Client: Which surface of the Cren protein from Ignisphaera aggregans does this nanobody cover?
Target: MGLKHKKYIYVARADGYYVKIRVLKSRTDEESRYMVIGPKVREPPLNAQVIREDQLPDKIKTELYTV
Starting nanobody: EVQLQASGGGLVQAGGSLRLSCAASGRITSSTNVAWFRQAPGKEREFVTAIDGSSGFPSYTDSVKGRFTISRDNAKNTVYLEMNSLKPEDTAVYYCATTEFRLSSSTNRWYVYFYWGQGTQVTVSS

In silico complex, binder last:
């Protein structure tokens, strides 16, 4: 079990919402490294890490807007 | 402040098409998206679509996917929204905006800052 391989962060979308994603740090392929969790929220949790959507692969950016 | 001008709205029959334009007075940087929002009477403004300033990658809300297409002409500093297969529920004032990702120095977290343009009315009759 990879107890240190999962990390949850938030992504700032261009529309001002934030989406929870899972980062699978052990994955070397960039498109498989991220999993969109959701739901979208107006404010991320206090102390959560927040990145911008253009730091993500195009496939993941598309998935951000399905939630 | 950025000056944006949305135009191209009008009255159209259900199933019809319109093309909206959003002209910006200044250059859009590689960190800046241009987005369309809409607001129907009595409802809050909602996101429709955005185009990434540097890559041109589009994002769409689910209700418009396959019907609306956003594009950019960097030479004219203009963003277009082609709306096809229009429905009465698409009736709204459409606004274009620039959206900028900014980093808070106090929290080290990204957030989005908006610059709004004037709106254009789209009315879809059944």
């Amino acid at each position: 079990m990879g107890l240190k391989h999962k990390k949850y962060i938030y992504v700032a979308r261009a529309d001002g919402y934030y989406v929870k994603i899972r980062v699978l740090k052990s994955r070397t392929d960039e498109e498989s490294r991220y999993m969109v969790i959701g739901p979208k929220v107006r404010e991320p949790p206090l102390n959560a890490q927040v990145i911008r959507e253009d730091q993500l692969p195009d496939k993941i950016k598309t998935e951000l807007y399905t939630v | 402040e950025v000056q944006l001008q949305a135009s191209g709205g009008g009255l159209v029959q259900a199933g019809g098409s319109l093309r909206l334009s959003c002209a910006a007075s200044g250059r859009i940087t590689s960190s800046t998206n241009v987005a369309w929002f809409r607001q129907a009477p009595g409802k809050e403004r909602e996101f429709v679509t955005a185009i990434d300033g540097s890559s041109g990658f589009p994002s769409y809300t689910d209700s418009v996917k396959g019907r609306f297409t956003i594009s950019r002409d960097n030479a004219k500093n203009t963003v277009y929204l082609e709306m096809n297969s229009l429905k009465p529920e698409d009736t709204a004032v459409y606004y274009c905006a620039t959206t900028e990702f900014r980093l808070s120095s106090s929290t080290n977290r990204w957030y989005v800052y908006f610059y709004w343009g004037q709106g254009t009315q789209v009315t879809v009759s059944s």

Consultant: It covers the target's A12 to G16 turn, the loop around P45, the V50 to R52 strand and a helical stretch from E53 to Y65. Numbering is sequential along each chain, with no antibody scheme. All structures and binding effects here are computed, so they may be mistaken.

Client: What happens with T to L at position 99 and F to Y at position 114, both in the binder's CDR3?

Consultant: Predicted affinity increases, and this variant becomes the parent. L99 keeps the threonine's contact with target A14. F114 rests against target D15 and G16, whereas Y114 hydrogen bonds to the backbone of A14 and G16. Its hydroxyl plausibly suits the exposed turn, though the mutations share the credit.

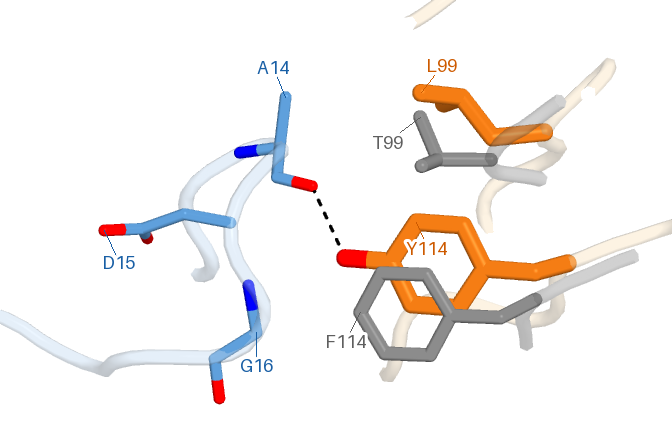
F to Y at position 114 and T to L at position 99 near target A14, D15 and G16, with old side chains gray, new ones orange and target residues blue. Only one of the repeated predictions is pictured each time, with dashes for its possible hydrogen bonds; the text follows the consensus of the predictions, so the two can differ.

Client: And D to N at position 52, in CDR2, with R to L at position 109, in CDR3?

Consultant: The modelled interface deteriorates sharply. Binder D52 forms a salt bridge with target K61, despite lying near the like-charged D54, and neutral asparagine gives it up. L109 still touches target V50, but its side chain cannot replace arginine's hydrogen bond to the P45 backbone. Either loss could matter.

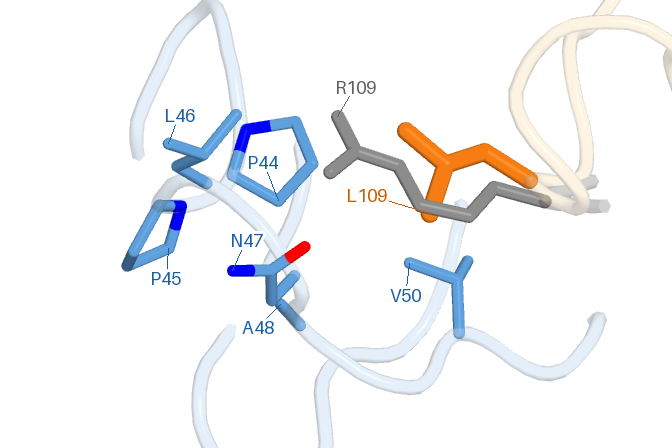
R to L at position 109, beside target P44 to A48 and V50.

Client: What about R to Y at position 109 and W to R at position 110?

Consultant: That pair is strongly disfavored by the calculation. In the parent, W110 lies across target V50, I51 and R52. Y109 now takes over that strand, while R110 hydrogen bonds to target Y18 and the P45 loop. Binder F101 also loses target R13 and E53, suggesting a rearrangement that the new bonds cannot pay for.

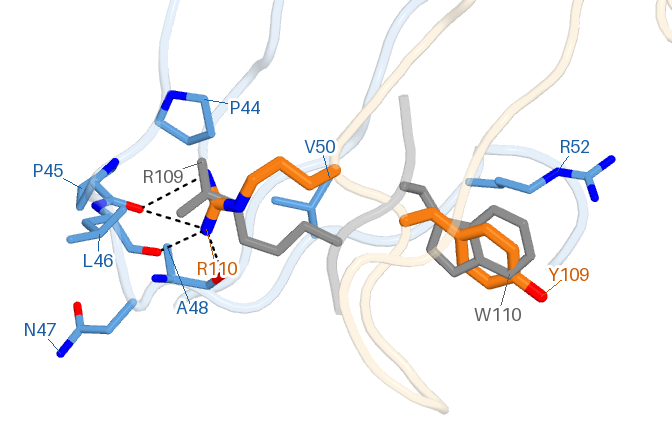
W to R at position 110 and R to Y at position 109, with target P44 to A48, V50 and R52.

Client: How does S to N at position 59, in CDR2, fare with F to R at position 101, in CDR3?

Consultant: It underperforms badly in silico. N59 stays against target Y65 and adds a hydrogen bond to E53. R101 gains a salt bridge with target D54 but abandons A12, R13 and E53, which the phenylalanine covers, and binder D52 loses its bridge. A ring may fill this pocket better than a flexible, charged chain.

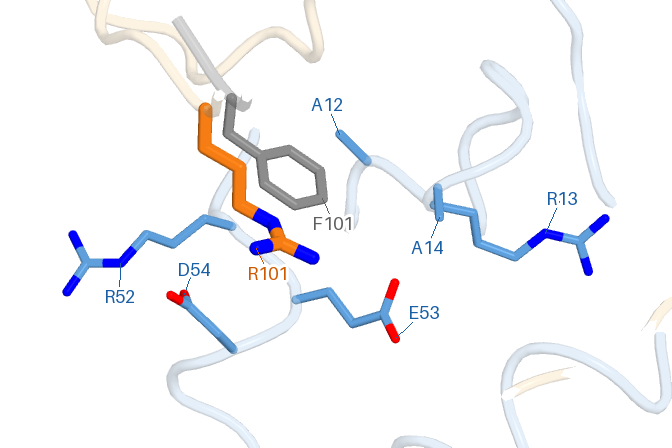
F to R at position 101, among target A12 to A14 and R52 to D54.

Client: Suppose we take F to Y at position 101 and W to Y at position 110?

Consultant: Predicted affinity is essentially unchanged, so the parent stays. Y101 trades target R13 for D54 while keeping A12, R52 and E53. Y110 covers the same strand as tryptophan and adds a backbone hydrogen bond with V50. Both sites seem to accept another aromatic ring.

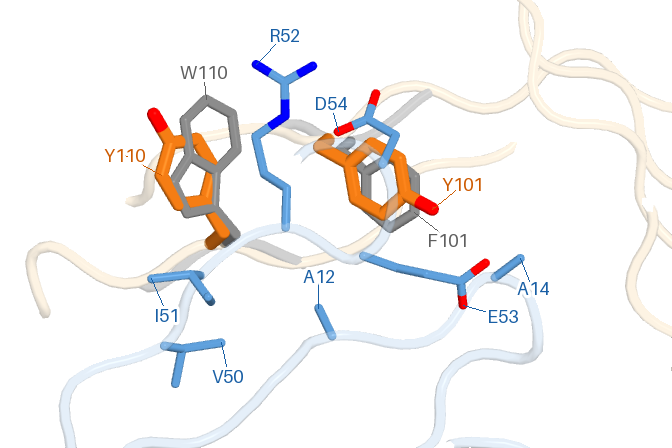
W to Y at position 110 and F to Y at position 101, against target A12, A14 and V50 to D54.

Client: And F to W at position 101 with R to Y at position 109?

Consultant: The variant performs about level with the parent in silico and does not replace it. W101 keeps the phenylalanine's contacts and adds target A14. Y109, like arginine, touches target V50 and hydrogen bonds to the P45 backbone, and it also bonds to N47 and A48. Since tyrosine is tolerated here, W to R at position 110 is the likelier problem in their earlier pairing.

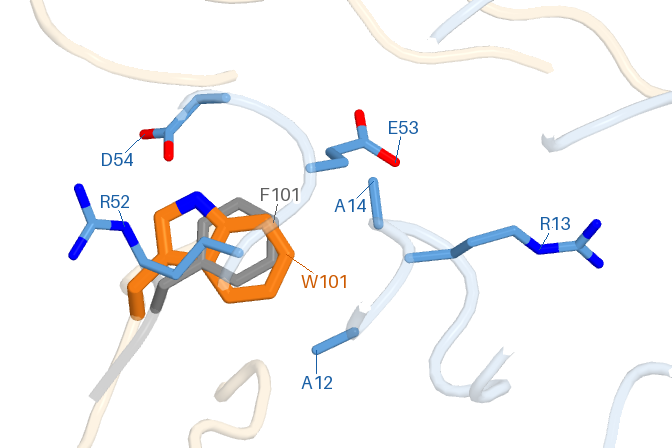
F to W at position 101, among target A12 to A14 and R52 to D54.

Client: What comes of W to R at position 110 with Y to E at position 114?

Consultant: They are predicted to destabilize the complex greatly. The binder shifts, and R110 leaves the target's V50 strand to merely graze Y18 and E43. E114 loses tyrosine's hydrogen bonds and finds no lasting partner. Repulsion from target D15 may contribute.

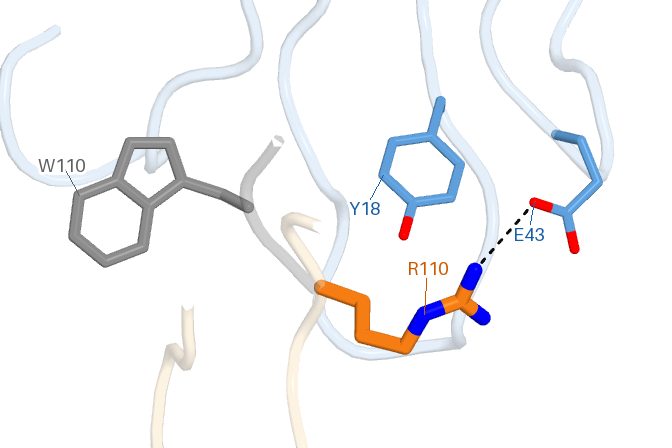
W to R at position 110 near target Y18 and E43, with the parent laid onto the new pose.

Client: How about S to D at position 59 and Y to L at position 114?

Consultant: The calculation heavily disfavors them. It yields no reliable binding arrangement, so the new contacts are unknown. Leucine lacks the hydroxyl for bonding to target A14 and G16, and aspartate puts a charge where serine meets target Y65, but these are only possible causes.

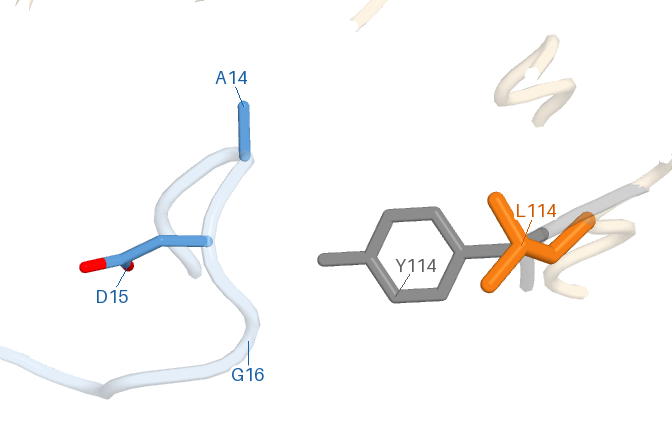
Y to L at position 114 near target A14, D15 and G16, with the variant laid onto the parent's pose.

Client: What follows from L to V at position 99 and W to L at position 110?

Consultant: Predicted affinity decreases steeply. The shorter V99 hardly reaches target A14. L110 still meets target V50, I51 and R52, and its backbone bonds to Y18, but it offers less surface than tryptophan. Binder D52 also loses its salt bridge. Being hydrophobic may not be enough without size and shape.

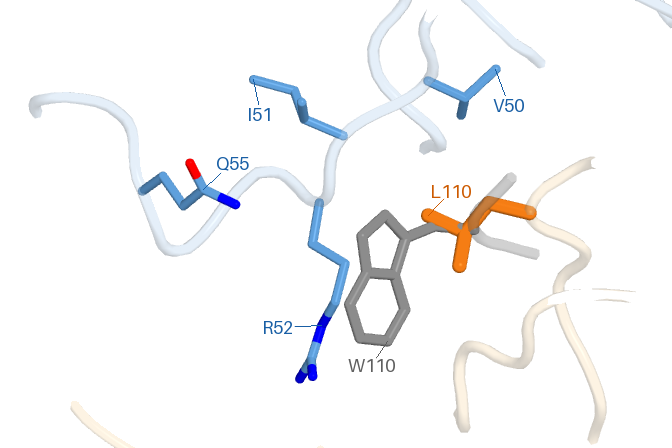
W to L at position 110, beside target V50, I51, R52 and Q55.

Client: In CDR2, what about D to N at position 52 with F to K at position 57?

Consultant: This variant underperforms by a wide margin in silico. N52 hydrogen bonds to target D54 but again forfeits the K61 salt bridge. F57 lies along target D58, K61 and T62, while K57 bridges to D58, bonds to K61 through its backbone and loses T62. The new polar contacts apparently cannot replace the ring and the original charge pair.

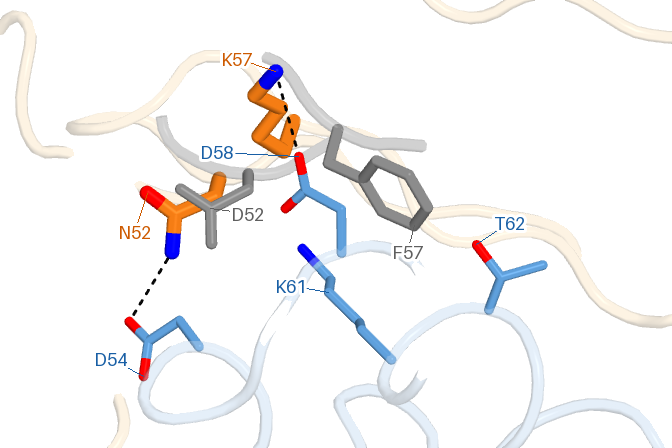
F to K at position 57 and D to N at position 52, facing target D54, D58, K61 and T62.

Client: And F to H at position 101 with W to E at position 110?

Consultant: The modelled interface deteriorates severely, with no trustworthy placement of the binder. Histidine is smaller and more polar than the ring that covers target A12 and R52, and glutamate seems ill suited to V50 and I51. Contacts cannot settle which matters more.

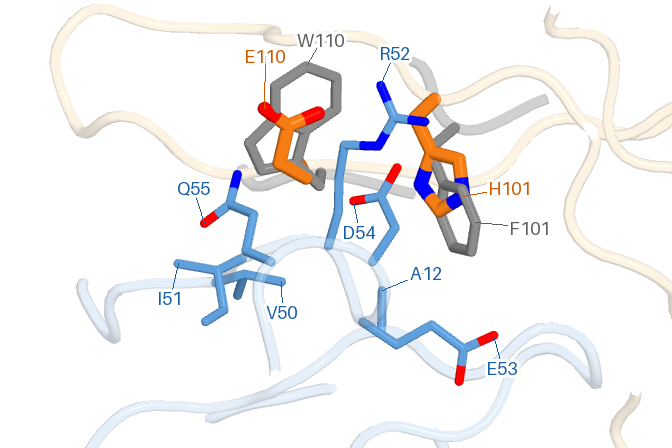
W to E at position 110 and F to H at position 101, with target A12 and V50 to Q55.

Client: What does D to T at position 52 do with Y to W at position 114?

Consultant: The pair is predicted to destabilize the complex substantially. T52 only brushes target E53 and D54, without bridging to K61. W114 keeps the hydrogen bond to target A14 but simply rests against D15 and G16. The missing salt bridge is a recurring suspect, although tryptophan may also fit the turn less well.

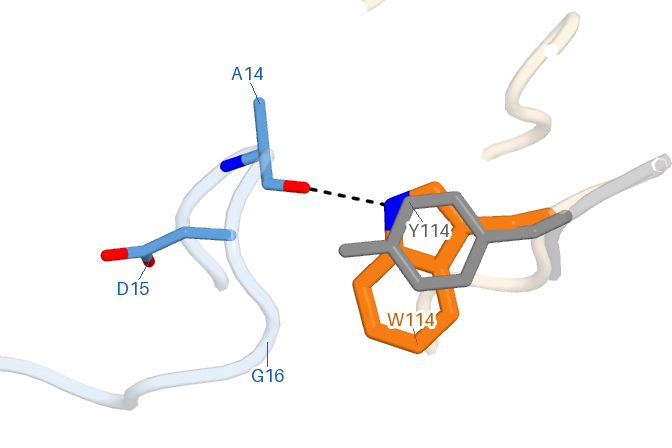
Y to W at position 114, beside target A14, D15 and G16.

Client: How about V to F at position 34, in CDR1, and S to R at position 55, in CDR2?

Consultant: The modelled interface improves, making this the new parent. S55 scarcely reaches target K61, whereas R55 forms a salt bridge with D58 and hydrogen bonds to the backbone of D54 and L56. That probably outweighs its closeness to the positive K61. Neither residue at position 34 holds a target contact, though an indirect contribution remains possible.

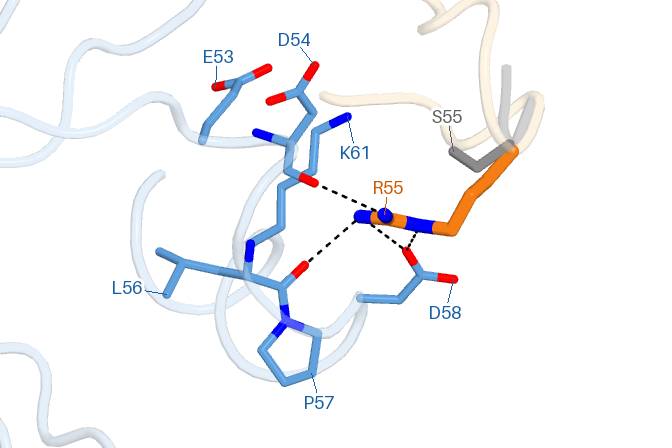
S to R at position 55, near target E53, D54, L56, P57, D58 and K61.

Client: What about R to K at position 109 and Y to P at position 114?

Consultant: Predicted affinity decreases relative to the new parent. K109 preserves arginine's contacts with target P45 and V50 and adds a hydrogen bond to the L46 backbone. P114 no longer engages the target's A14 and G16, which makes it the likelier cause.

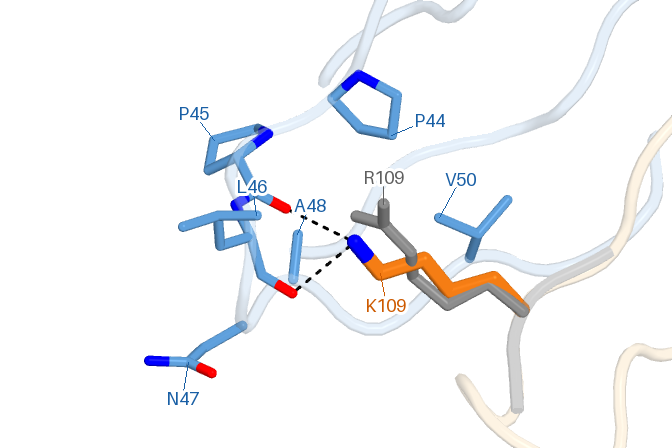
R to K at position 109, beside target P44 to A48 and V50.

Client: And A to I at position 50 with R to K at position 55, both in CDR2?

Consultant: The calculation disfavors this variant. K55 keeps the salt bridge with target D58 but loses arginine's backbone hydrogen bonds, so charge alone may not suffice. Binder I50 presses on target A14, which alanine only skims, yet binder F47 and L99 lose that same contact, perhaps through crowding.

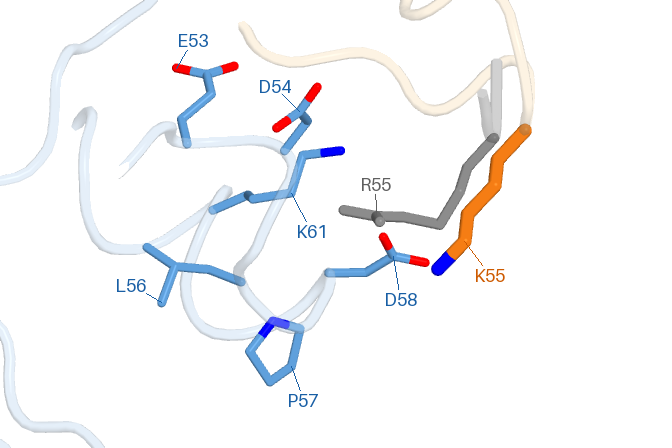
R to K at position 55, near target E53, D54, L56, P57, D58 and K61.

Client: What happens with F to K at position 57 and W to V at position 110?

Consultant: Predicted affinity decreases drastically. K57 retains target D58 and K61 and hydrogen bonds to K61 and T62. V110 still touches target V50, I51 and R52, and its backbone bonds to Y18. The contacts do not explain the drop, though both mutations remove a broad aromatic face.

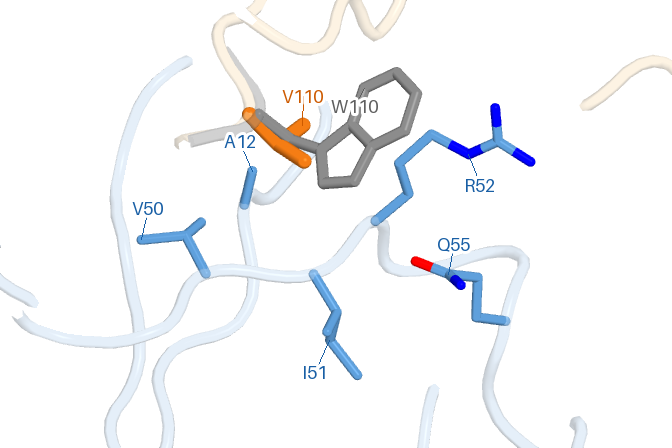
W to V at position 110, with target A12, V50, I51, R52 and Q55.

Client: Which design comes out best overall?

Consultant: The one carrying F34, R55, L99 and Y114. It far outperforms the start in silico, and its interface is modelled with confidence.
Final nanobody: EVQLQASGGGLVQAGGSLRLSCAASGRITSSTNFAWFRQAPGKEREFVTAIDGSRGFPSYTDSVKGRFTISRDNAKNTVYLEMNSLKPEDTAVYYCATLEFRLSSSTNRWYVYYYWGQGTQVTVSS

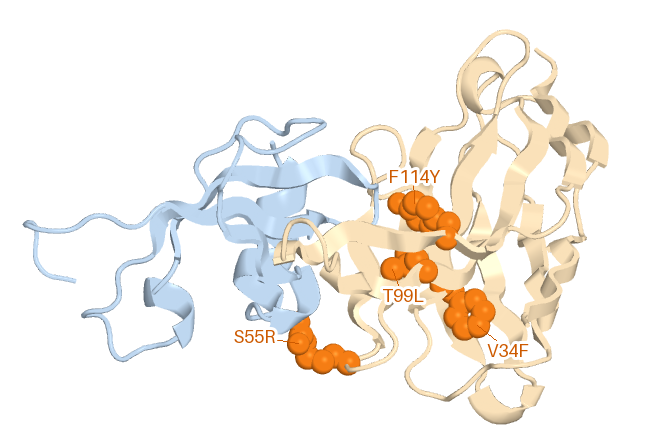
The whole final complex, with the target pale blue, the binder pale orange and side chains that differ from the start as orange spheres.

Client: So what does this target want from a binder?

Consultant: The predictions favor large aromatics at binder positions 101 (F, Y or W) and 110 (W or Y), covering target A12 and the V50 strand. They favor side chains that hydrogen bond to exposed target backbone: tyrosine at 114, arginine or tyrosine at 109, and arginine at 55, which also pairs with target D58. Along the helical stretch, they favor binder D52 opposite K61, with F57 and S59 alongside, while binder L99 and framework F47 cover target A14.

Because the mutations come in pairs, individual blame is inferred. Still, the calculations argue against charged or aliphatic replacements for the aromatics, against removing the charge at position 52, and against giving up Y114's hydrogen bonds.